# Antibody Fv design against a Rhodococcus RelE/ParE family toxin

A lysine flanked by acidic residues one helical turn away marks the binding site on this target, a type II toxin-antitoxin system RelE/ParE family toxin from Rhodococcus. Beside that helix, strands present a mix of hydrophobic and basic side chains. All structures and changes in binding described here are computed, not measured.

Target sequence: MAEITHTPNAAKTLDDLSMYVESLCPLDSEYIESEIKRVVQLIASSPNHPELRRAKFERAGRPFYVEVIKTSSYVDHDVAILWAMSAEEQPVILHYQLQYLR

Starting Fv: VH: EVKLEESGGGLVQAGGSMKLSCVASGFIFEDYAMNWVRQSPEKGLEWVAEINPKHFLGATHYAESVKGRFSISRDDSRSTVYLQMNNLRAEDTGIYYCTRDFSDFFDDGPYWGQGTSVTVSS VL: DIVLTQSPASLAVSPGQRATISCRPSESVTRYGELFLNWFQQKPGQPPKLLIYAASYLASGVPARFTGSGSGTDFSLNIHPMEEDDIAMYFCQQYHRGRSTFGGGTKLEIK

Numbering is sequential along each chain and follows no antibody scheme. Binder residues are marked VH or VL, and unmarked residues are the target's.

Step 1. VH H55K and VL Y32K are made in the starting design, the initial running best. VH His55 hydrogen-bonds to His95 and lies against Gln97, while VL Tyr32 rests on Leu14 and hydrogen-bonds to Ser18. With these swaps, predicted binding suffers. The variant cannot be placed reliably, but flexible, charged lysines may be poor substitutes for one or both rings.

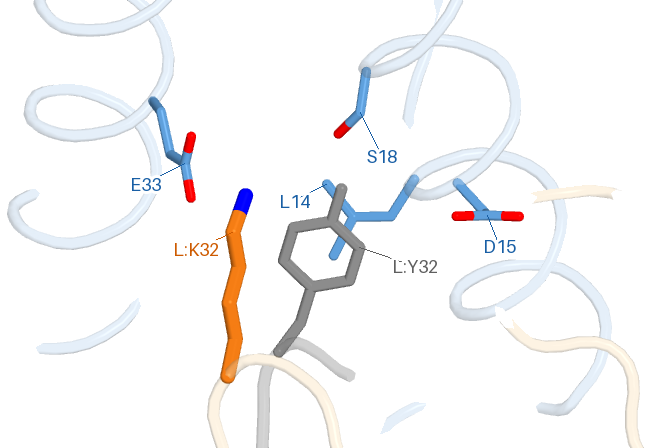
VL Y32K near Leu14, Asp15 and Ser18, with the old side chain gray, the new one orange and target residues blue. Dashes in these pictures mark polar contacts in a single prediction; the description keeps to bonds found in a majority of the models.

Step 2. VH E50D shortens a salt-bridge partner of Lys12, and VH F105L replaces a ring seated among Arg59, Phe64, Leu82, Leu94 and His95. Relative to the running best, computed affinity decreases. The new contacts are uncertain, and either shorter side chain could be responsible.

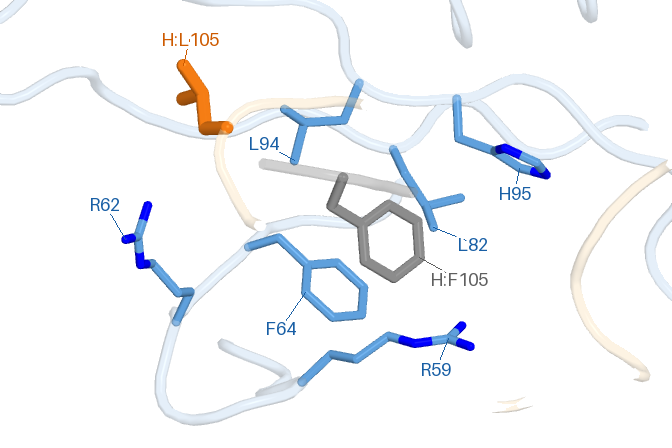
VH F105L, laid onto the earlier design's pose, with Arg59, Phe64, Leu82 and Leu94.

Step 3. Here VL A55G and VL R97N are examined. VL Ala55 makes no lasting contact, whereas VL Arg97 hydrogen-bonds to Ser18, touches Met19, pairs with Glu22 and holds Asp15 through its own backbone. Modelled binding is diminished. No dependable structure emerges, though losing the charge facing Glu22 is a plausible cost.

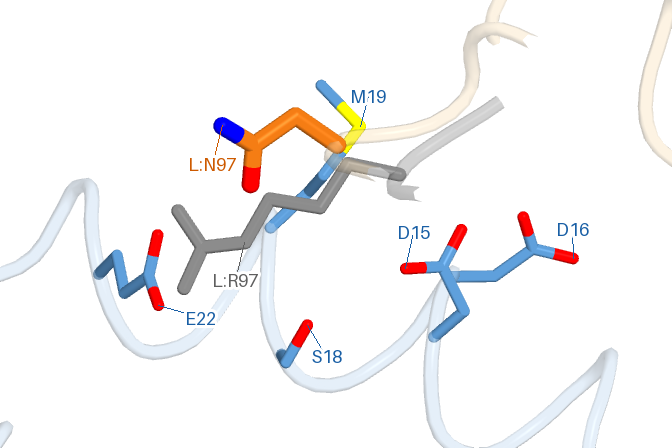
VL R97N with Asp15, Ser18, Met19 and Glu22.

Step 4. VH I28V alters a residue that only grazes Arg59, and VH L57F one that contacts Leu24 and Leu98. With this pair, predicted affinity falls. The phenyl ring may crowd those leucines, but the geometry is unresolved and neither swap is tested alone.

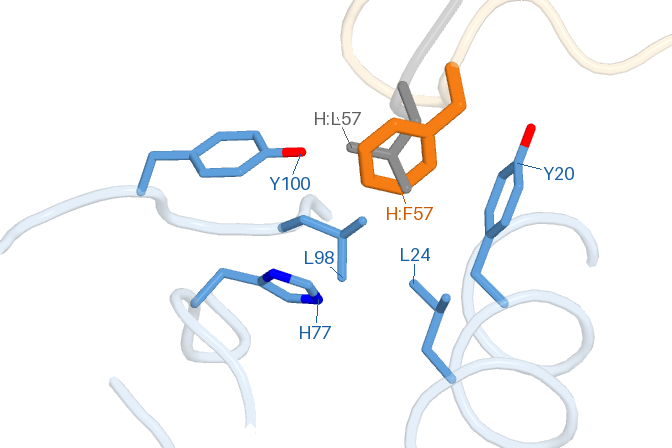
VH L57F with Tyr20, Leu24, His77 and Leu98.

Step 5. VL Y32V, on its own, replaces the tyrosine lying on Leu14 and Ser18. Under this swap, binding is expected to be worse. Valine's placement is unclear, but it probably lacks the reach and broad face that tyrosine offers the helix.

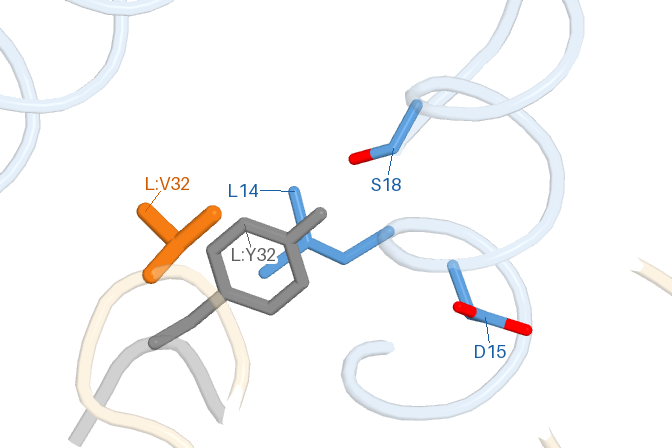
VL Y32V with Leu14, Asp15 and Ser18.

Step 6. VH F105I and VL Y32I put isoleucine in place of the rings at the Phe64 patch and at Leu14, respectively. Computed binding suffers. There is no trustworthy pose, but the result agrees with the preference for a ring at VL 32 suggested by step 5.

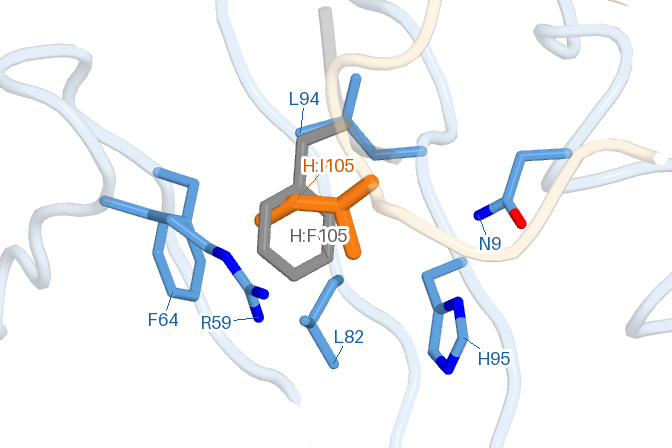
VH F105I with Phe64, Leu82, Leu94 and His95.

Step 7. VH F56I changes a ring that spans Thr13, Asp16, Leu17 and Tyr20 on the helix and Gln97 and Leu98 on a strand. Following this swap, modelled affinity decreases. The new arrangement is undetermined; a smaller, branched side chain presumably fills the space between helix and strand less well.

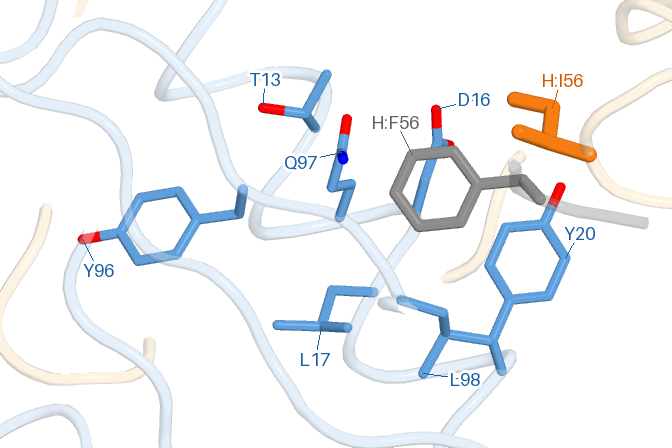
VH F56I with Thr13, Asp16, Leu17, Tyr20 and Leu98.

Step 8. Here VH N52Y and VH L57V are examined. VH Asn52 hydrogen-bonds to Tyr20, and VH Leu57 meets Leu24 and Leu98. Predicted binding is diminished. Without a credible pose, added bulk at the first position cannot be told from lost reach at the second.

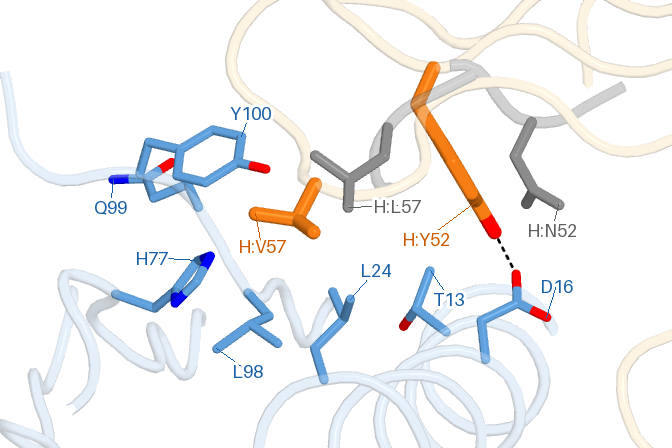
VH N52Y and VH L57V with Thr13, Asp16, Leu24 and Leu98.

Step 9. VH N52K replaces the same asparagine, the partner of Tyr20. With this swap, predicted affinity rises sharply, and the variant becomes the running best. VH Lys52 lies against Asp16 and forms a salt bridge with it, which likely outweighs having the like-charged Lys12 nearby. VH Glu50 also loses its unfavorable approach to Asp16, and VH His55 gains a main-chain hydrogen bond to the Leu98 backbone.

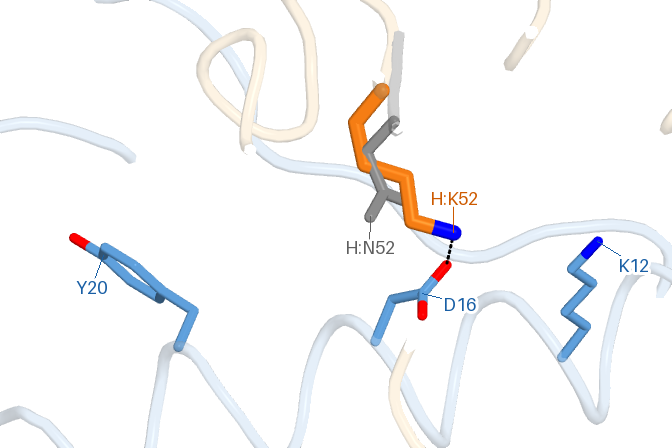
VH N52K with Lys12, Asp16 and Tyr20.

Step 10. VH F105L is combined with VL F36S. The VH ring touches Arg59, Phe64, Leu82 and Leu94, and the VL ring covers Ala11, Lys12 and Asp15. Under these swaps, computed binding is worse. VH Leu105 keeps those neighbors, but VL Ser36 has no stable contact, so the uncovered helix is the likelier cause.

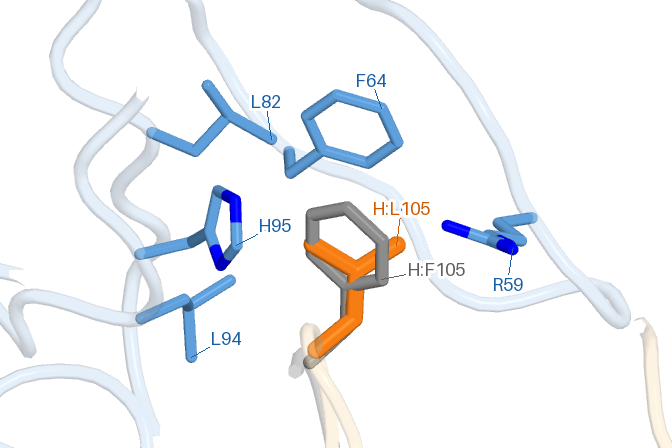
VH F105L with Arg59, Phe64, Leu82 and Leu94.

Step 11. VH D31E lengthens a salt-bridge partner of Arg59, and VH H55F replaces a ring resting on Gln97. Predicted binding improves, and both swaps join the running best. VH Glu31 retains the salt bridge, while VH Phe55 contacts His95 as well as Gln97 and keeps the backbone bond to Leu98. Elsewhere, VH Ser103 gains a hydrogen bond to Asn9. Broader ring packing may help, though neither swap is isolated.

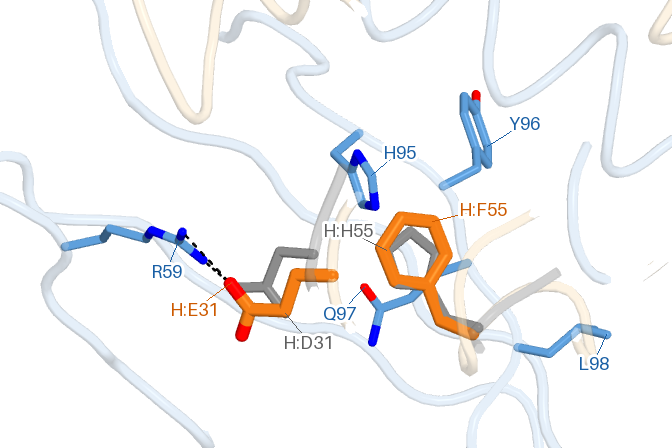
VH D31E and VH H55F with Arg59, His95, Gln97 and Leu98.

Step 12. VH S103L changes the serine bonded to Asn9, and VL R97W an arginine now salt-bridged to Asp15 and Glu22. Against the running best, modelled affinity decreases greatly. VH Leu103 merely brushes Asn9. VL Trp97 keeps the backbone bond to Asp15 and lies on Met19 and Glu22, but offers no charge. The lost polar pairings probably matter more than the added bulk.

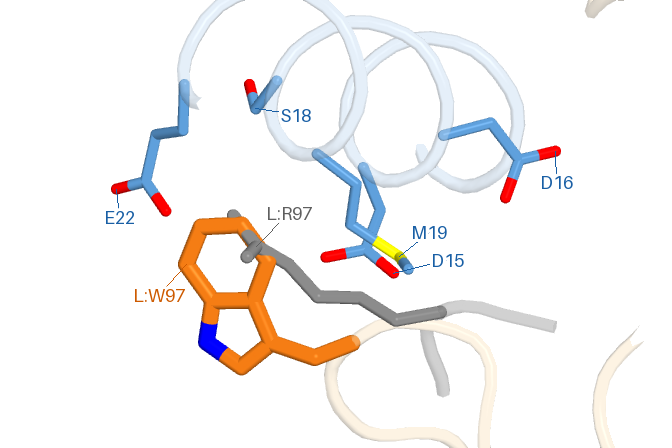
VL R97W with Asp15, Ser18, Met19 and Glu22.

Step 13. Here VL E34Q and VL H96L are examined. VL Glu34 sits against Thr7, Pro8 and Ala11, and VL His96 hydrogen-bonds to Asp15. Predicted binding is enhanced, and both swaps are carried forward. VL Gln34 adds a hydrogen bond to the His6 backbone. VL Leu96 hardly reaches Asp15, but VL Arg31 now pairs with that aspartate and bonds to Ser18. Either the new amide donor or the recruited arginine could explain the gain.

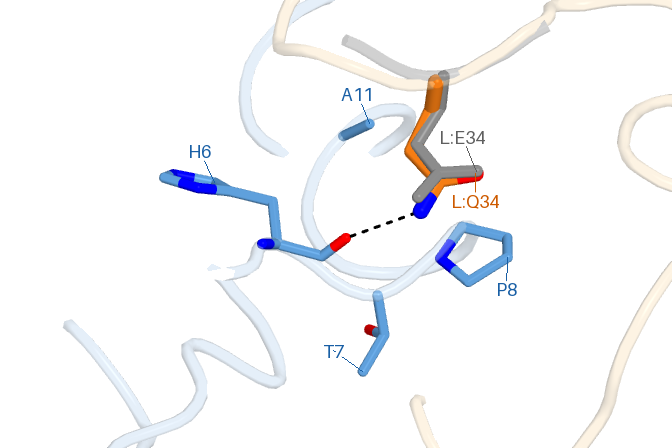
VL E34Q with His6, Thr7, Pro8 and Ala11.

Step 14. VH K52N returns the lysine paired with Asp16 to asparagine, and VH K54M changes a residue with no persistent target contact. With these swaps, computed affinity falls steeply. VH Asn52 scarcely meets Asp16, and VH Met54 stays unengaged. Read with step 9, this points to the missing salt bridge.

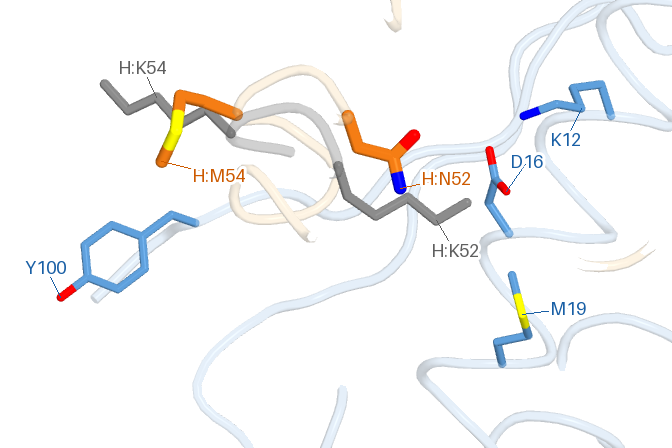
VH K52N and VH K54M with Lys12, Asp16, Met19 and Tyr100.

Step 15. VL F36L, made alone, replaces the ring over Ala11, Lys12 and Asp15. Under this swap, binding is predicted to be far worse. VL Leu36 reaches only Ala11, and VL Tyr32 loses contact with Ala11 and Asp15. Consistent with step 10, this stretch of helix seems to need a broad ring, which may also support neighboring binder residues.

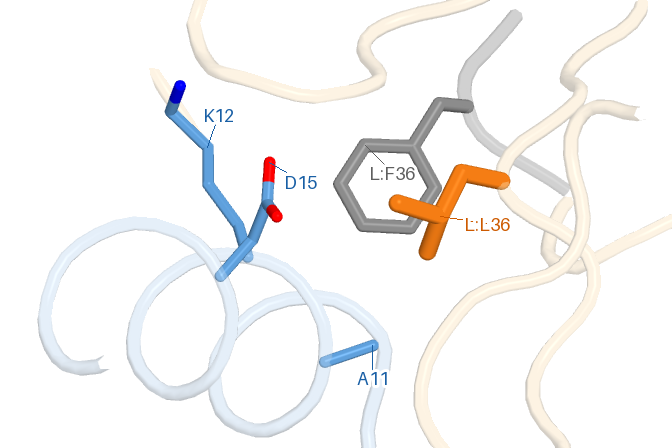
VL F36L with Ala11, Lys12 and Asp15.

The overall best is the design from step 13, which carries VH D31E, N52K and H55F with VL E34Q and H96L. It is predicted to bind far better than the start, and its interface is modelled with confidence.

Final Fv: VH: EVKLEESGGGLVQAGGSMKLSCVASGFIFEEYAMNWVRQSPEKGLEWVAEIKPKFFLGATHYAESVKGRFSISRDDSRSTVYLQMNNLRAEDTGIYYCTRDFSDFFDDGPYWGQGTSVTVSS VL: DIVLTQSPASLAVSPGQRATISCRPSESVTRYGQLFLNWFQQKPGQPPKLLIYAASYLASGVPARFTGSGSGTDFSLNIHPMEEDDIAMYFCQQYLRGRSTFGGGTKLEIK

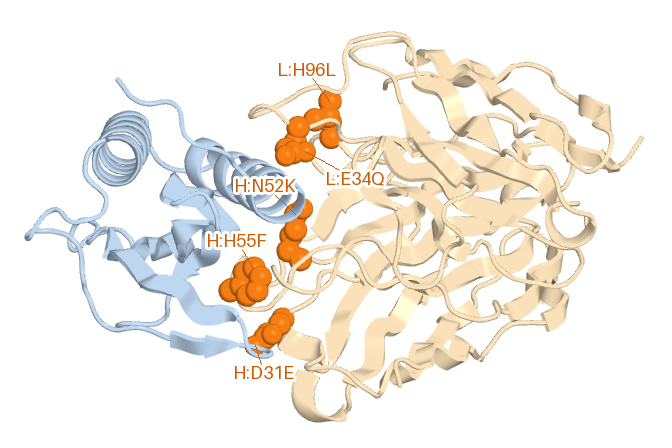
The whole final complex, with the target pale blue, the binder pale orange and side chains that differ from the start as orange spheres.

The predictions favor positive charges facing the helix's acidic residues: most clearly lysine at VH 52 for Asp16, with arginines at VL 97 for Glu22 and VL 31 for Asp15. They also favor aromatic rings at VL 32, VL 36 and VH 56, where single swaps to aliphatic side chains all lower computed affinity.

Paired swaps give weaker support to phenylalanine at VH 55 and VH 105 against the strands, glutamate at VH 31 opposite Arg59, glutamine at VL 34 by the His6 backbone, and leucine at VH 57 and VL 96. On this modelled evidence, the changes to avoid are shrinking the rings that cover the helix and neutralizing VH 52 or VL 97.